User: The target is the serine-protein kinase RsbW from Tissierellia.

Target sequence: MNDKIELKLPSKPEYISLIRLTASSIANNIDLNVDEIEDIKVCISEACINVLNFADTEEINVLFNLKEDGIYIEIKDVLEDIPEDVEHSKQGIMGLLIINSLMDSVEFKDSHIIMIKYI

Starting minibinder: MSEEEIEEFARRFALVGERIIRRLEAGEDPEEVFYEIANDQYKELFVELLREGGERFLELFEEHLEERDPEIARQLRRYKRQIEAIFEEFLKEQ

Advisor: All structures and binding effects discussed here are computed predictions, not measurements.

User: Is the E84L candidate predicted to be a stronger or weaker binder than the starting design?

Advisor: Neither, it is predicted to be about on par. Binder position 84, in helix 5, makes no lasting target contact as glutamate or leucine. Binder Ile37 picks up contact with target Leu97, but the starting design remains the baseline.

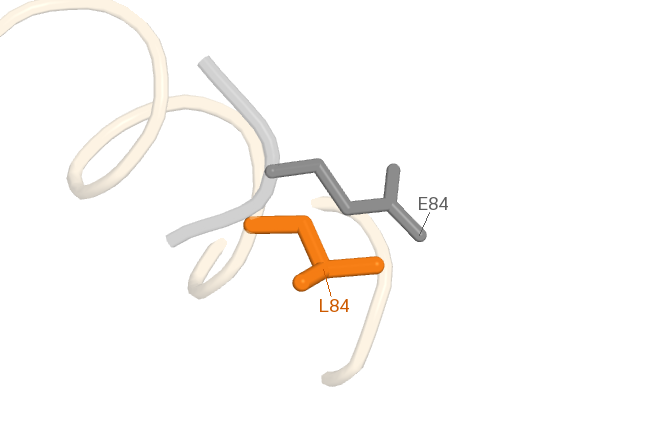
E84L has no target residue near enough to draw; close-ups show old side chains in gray, new ones in orange and target residues in blue. Here and below, any dashes link polar atoms that lie close in one sampled model; the discussion ignores those that don't recur across predictions.

User: Does F13I/V16S/Q41F weaken predicted binding?

Advisor: Yes, predicted binding is far weaker. In the baseline, binder Phe13 and Val16 in helix 1 together cover target Met94, Leu97, Ile98 and Ser101, while binder Gln41 in helix 3 contacts target Ile82 and Ile93. The candidate cannot be placed reliably, so its contacts are unknown. A polar serine may suit this largely hydrophobic patch poorly, but no single mutation can be blamed.

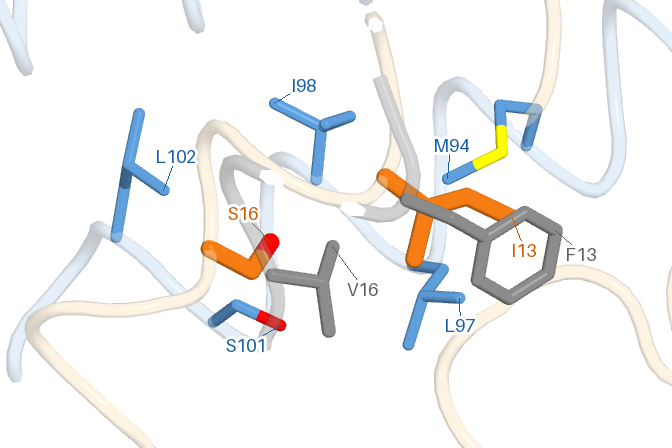
V16S and F13I are overlaid on the baseline pose beside target Met94, Leu97, Ile98 and Ser101.

User: If the Q41E candidate were made, would it be expected to lose grip on the target?

Advisor: Yes, its grip is expected to loosen. Binder Gln41 hydrogen-bonds to the backbone of target Ile82 and rests against target Ile93. Glutamate gives up these contacts and sits near target Glu80. Charge repulsion and the loss of a side-chain hydrogen-bond donor are plausible causes.

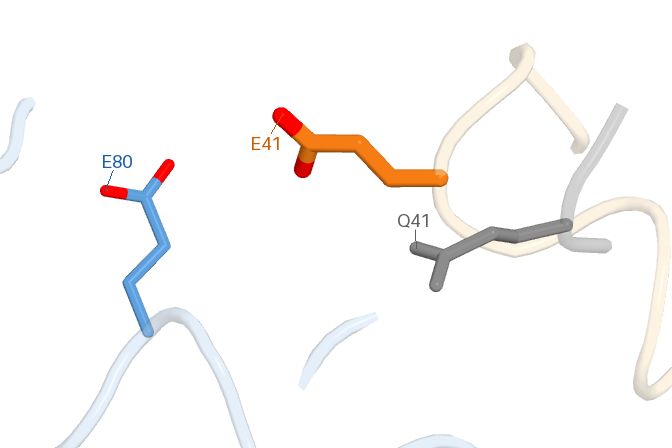
Q41E appears near target Glu80, with the old binder overlaid on the new pose.

User: Does Q41R come out stronger or weaker than the baseline?

Advisor: Neither, its computed binding is about the same. Arginine can donate hydrogen bonds, and it keeps the bond to target Ile82 and the contact with target Ile93. Binder Leu15 loses target Ile98 and binder Tyr42 loses its hydrogen bond to target Asn100, at no clear net cost. The baseline stays.

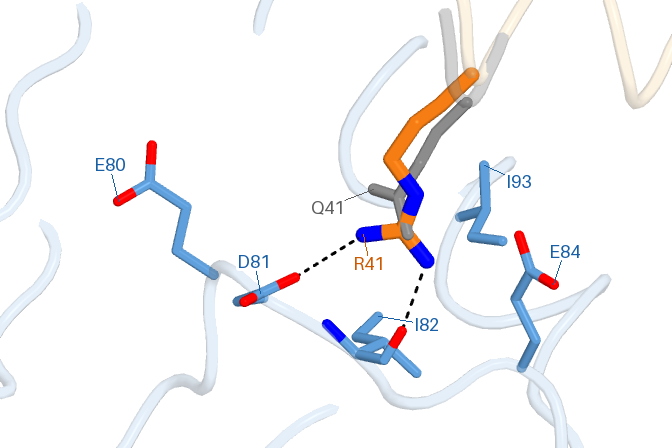
Q41R is shown with target Glu80, Asp81, Ile82, Glu84 and Ile93.

User: Does L15F make this a weaker binder?

Advisor: Yes, a much weaker one in the prediction. Binder Leu15, in helix 1, lies against target Ile98 and Leu102, whereas phenylalanine keeps only Leu102. Q41R shed the same contact harmlessly, so that loss hardly explains the drop. The rigid ring may fit poorly here.

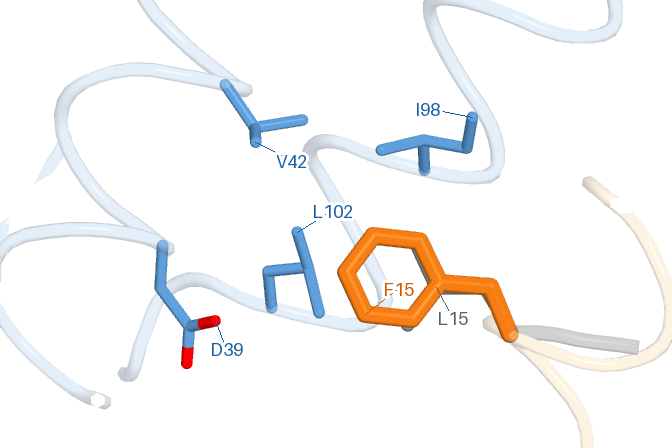
L15F is shown with target Asp39, Val42, Ile98 and Leu102.

User: Would the R12F candidate lose grip?

Advisor: Yes, its modelled grip loosens greatly. Binder Arg12, in helix 1, forms a salt bridge with target Glu46 and leans on target Met94. Phenylalanine touches target Met94 and Ile98 but cannot pair with a charge, and binder Phe13 and Tyr42 also lose contacts. Hydrophobic contact appears to be a poor substitute for this salt bridge.

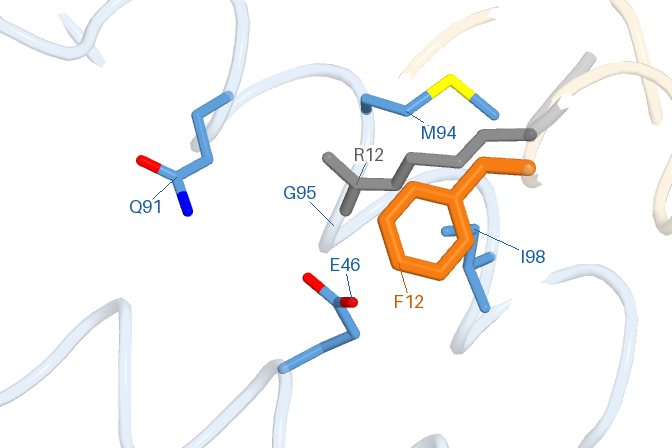
R12F is shown with target Glu46, Gln91, Met94 and Ile98.

User: Is F9L/R19E/I37V stronger or weaker than the baseline?

Advisor: Weaker, by prediction. In binder helix 1, Leu9 keeps the contacts Phe9 had with target Lys90, Gln91 and Met94, but Glu19 loses the salt bridge Arg19 made with target Asp39. In binder helix 2, Ile37 only grazed target Leu97, and Val37 meets target Ser101. The charge reversal is a likely culprit, though it is not tested alone.

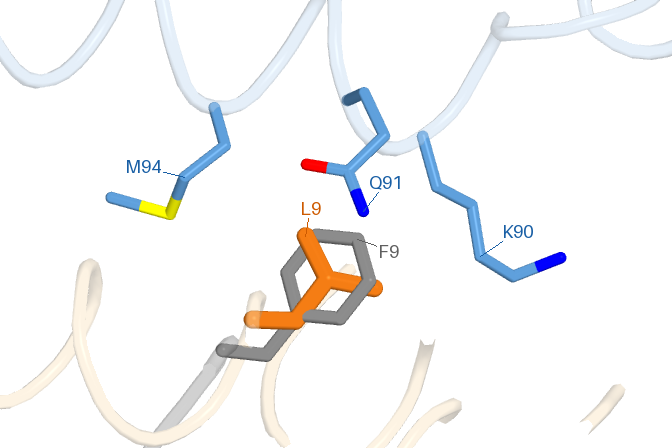
F9L is shown with target Lys90, Gln91 and Met94.

User: Does F13L weaken binding?

Advisor: No, it is predicted to strengthen it, and this candidate becomes the baseline. Binder Phe13 touched target Met94 and Leu97, while leucine touches only Met94. Binder Leu15 also loses target Ile98. The contacts do not explain the gain, although a smaller side chain might settle more easily.

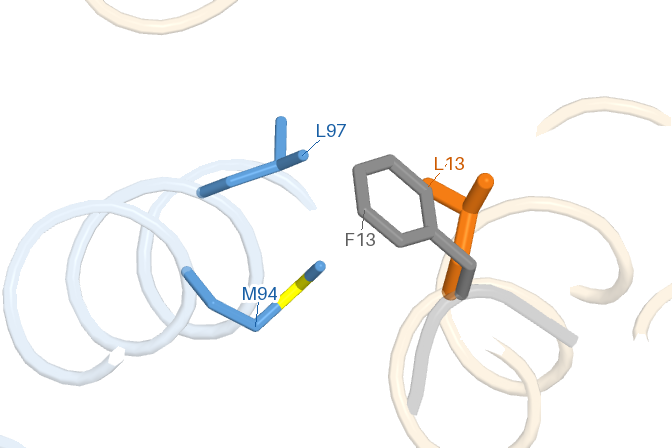
F13L is shown with target Met94 and Leu97.

User: If Y42R were added, would the binder lose grip?

Advisor: Yes, its predicted grip loosens. In this baseline, binder Tyr42 in helix 3 sits against target Ile93, Leu96 and Leu97, hydrogen-bonding to the target's Leu96 backbone and Asn100. Arginine retains the packing without those bonds. A flexible, charged side chain probably suits this hydrophobic spot less than a polar ring does.

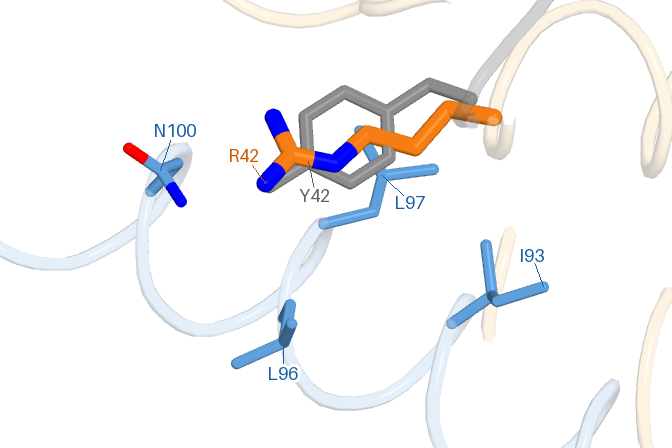
Y42R is shown with target Ile93, Leu96, Leu97 and Asn100.

User: Is Y42H a stronger or weaker binder than the baseline?

Advisor: Stronger, as computed, so Y42H joins F13L in the baseline. Histidine preserves the packing and exchanges tyrosine's hydrogen bonds for bonds to the backbone of target Ile93 and Leu97. Binder Ile37 now touches target Asn100 and bonds to it through its own backbone. The compact polar ring may let this region sit more snugly.

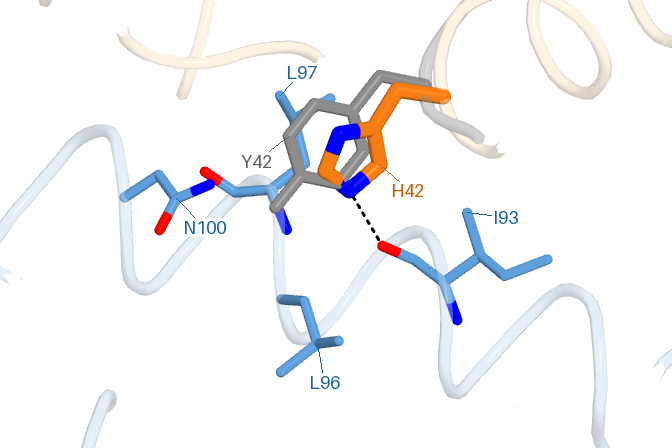
Y42H is shown with target Ile93, Leu96, Leu97 and Asn100.

User: Does Q41R weaken binding on this new baseline?

Advisor: No, predicted binding is essentially unchanged, and the mutation is not kept. Arginine holds the backbone bond to target Ile82 and the contact with target Ile93, but lacks glutamine's packing against target Asp81 and Ile82. Binder His42 also loses target Leu96 and its bond to target Leu97.

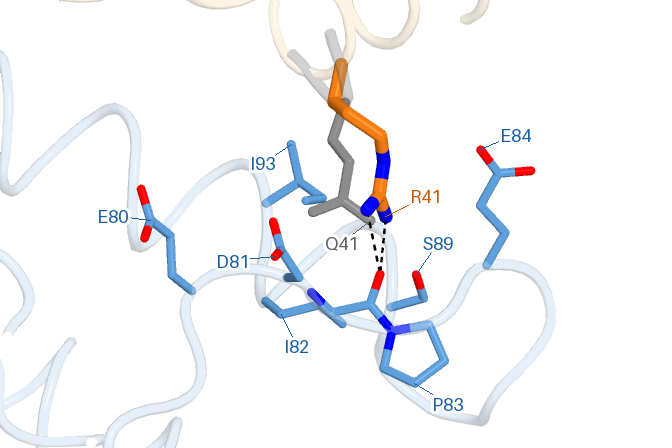
Q41R is shown with target residues including Asp81, Ile82, Glu84 and Ile93.

User: Would L15A cost the binder some grip?

Advisor: Yes, a looser grip is expected. Binder Leu15 rests on target Leu102, while alanine makes no stable target contact, and binder Arg12 loses target Ile98. A methyl group seems too short to reach this hydrophobic surface.

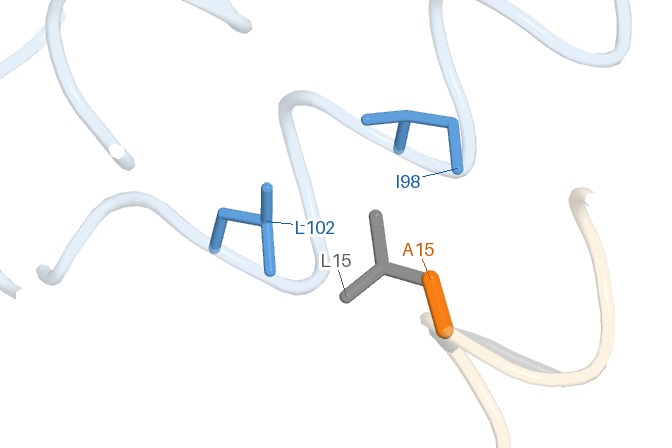
L15A is shown with target Ile98 and Leu102.

User: Is the E31R candidate stronger or weaker?

Advisor: Neither, its modelled binding about matches the baseline, which stays. Binder position 31, in helix 2, has no persistent target contact before or after, which probably explains why reversing its charge matters so little.

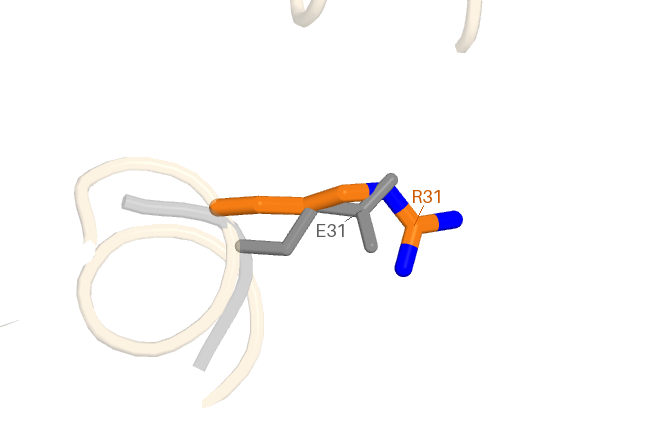
E31R is shown with no target residue close enough to draw.

User: Does L15Y make the binder weaker?

Advisor: Yes, it is predicted to be weaker. Tyrosine keeps leucine's contact with target Leu102 and adds target Val42, but binder Leu13 loses target Met94. Together with the phenylalanine and alanine results, this suggests that binder position 15 prefers a medium-sized aliphatic side chain.

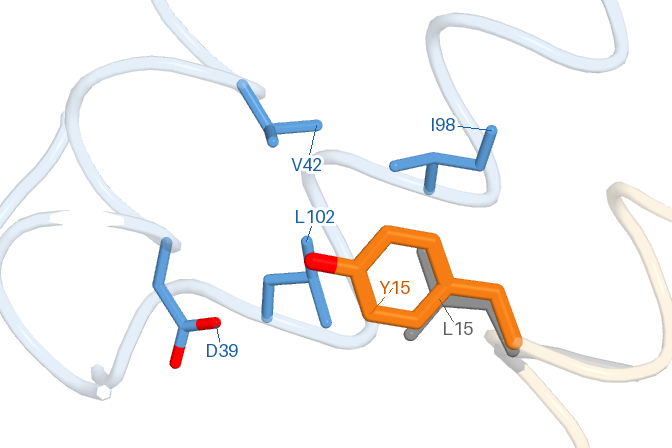
L15Y is shown with target Asp39, Val42, Ile98 and Leu102.

User: If I37S/A38F/L49E were made, would it lose grip?

Advisor: Yes, its computed grip loosens sharply. Binder Ile37 lay against target Leu97 and Asn100, with a backbone bond to the latter, and serine merely brushes them. Binder Phe38, in a loop, rests on target Leu97, which alanine hardly reached. Binder Leu49 skimmed target Met94, and glutamate instead forms a salt bridge with target Lys90.

Meanwhile, binder Met1 and Phe9 lose target Lys90, and Phe9 also loses target Gln91. The lost packing may outweigh the new salt bridge, but the mutations' effects cannot be separated.

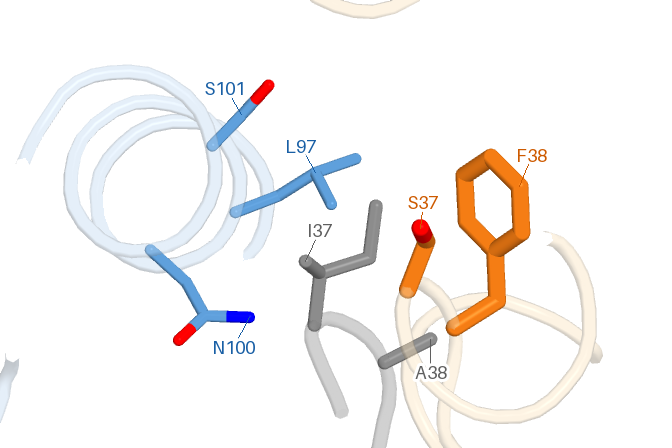
I37S and A38F are shown with target Leu97, Asn100 and Ser101.

User: Is L15I/A38F/Q41R stronger or weaker than the baseline?

Advisor: Stronger in the prediction, and all three mutations are kept. Binder Ile15 reaches target Ile98 as well as Leu102, and binder Phe38 turns alanine's glancing contact with target Leu97 into packing. Binder Arg41 forms a salt bridge with target Asp81 while keeping the bond to target Ile82 and contact with target Ile93. In exchange, binder Ile37 loses target Leu97, and binder His42 loses target Leu96 and its bond to target Ile93.

No single mutation earns the credit: Q41R alone was neutral, A38F also appeared in a much poorer candidate, and L15I is never tested alone.

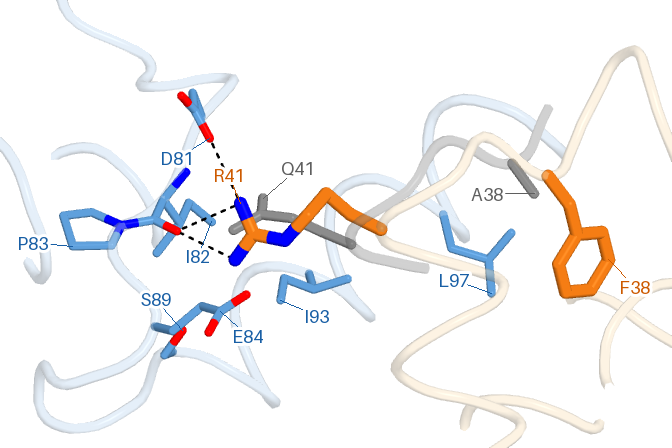
Q41R and A38F are shown with target residues including Asp81, Ile82, Ile93 and Leu97.

User: Which design is best overall, and what does this target want from a binder?

Advisor: The best carries F13L/L15I/A38F/Q41R/Y42H. It is predicted to bind far better than the starting design, with a confidently modelled interface.

Final sequence: MSEEEIEEFARRLAIVGERIIRRLEAGEDPEEVFYEIFNDRHKELFVELLREGGERFLELFEEHLEERDPEIARQLRRYKRQIEAIFEEFLKEQ

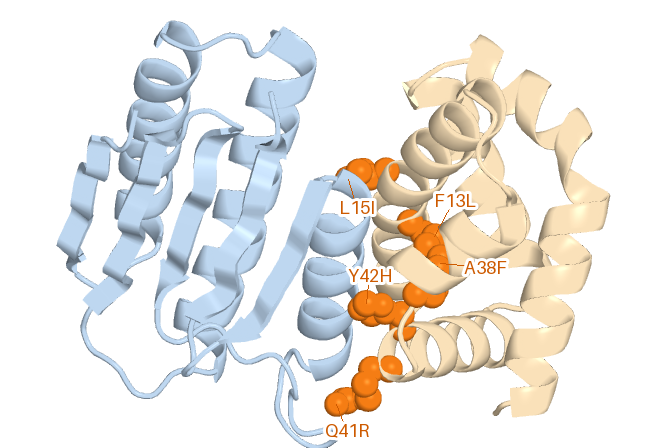
The final complex shows the target in pale blue and the binder in pale orange, with side chains changed from the start as orange spheres.

The predictions favor hydrophobic cover along the target helix from Lys90 to Leu102. Binder Phe9, Leu13 and Leu45 gather around target Met94, while binder Ile15, Val16 and Phe38 cover target Leu97, Ile98 and Leu102, and binder Ile37 meets target Asn100 and Ser101. Fit seems to matter more than bulk. On the binder, leucine beats phenylalanine at 13, leucine or isoleucine suits 15, and histidine beats tyrosine and arginine at 42.

Around that patch, the predictions favor positive side chains facing the target's acids: binder Arg12 with target Glu46, and binder Arg19 with target Asp39. Binder position 41 does best with a hydrogen-bond donor, glutamine or arginine, for the target's Ile82 backbone.

They disfavor an aromatic ring or alanine at binder position 15, phenylalanine at 12 and glutamate at 41. Glutamate at 19 and serine at 16 or 37 are also suspect, though only from combined mutations. Changes away from the interface, at binder positions 31 and 84, offer no predicted gain.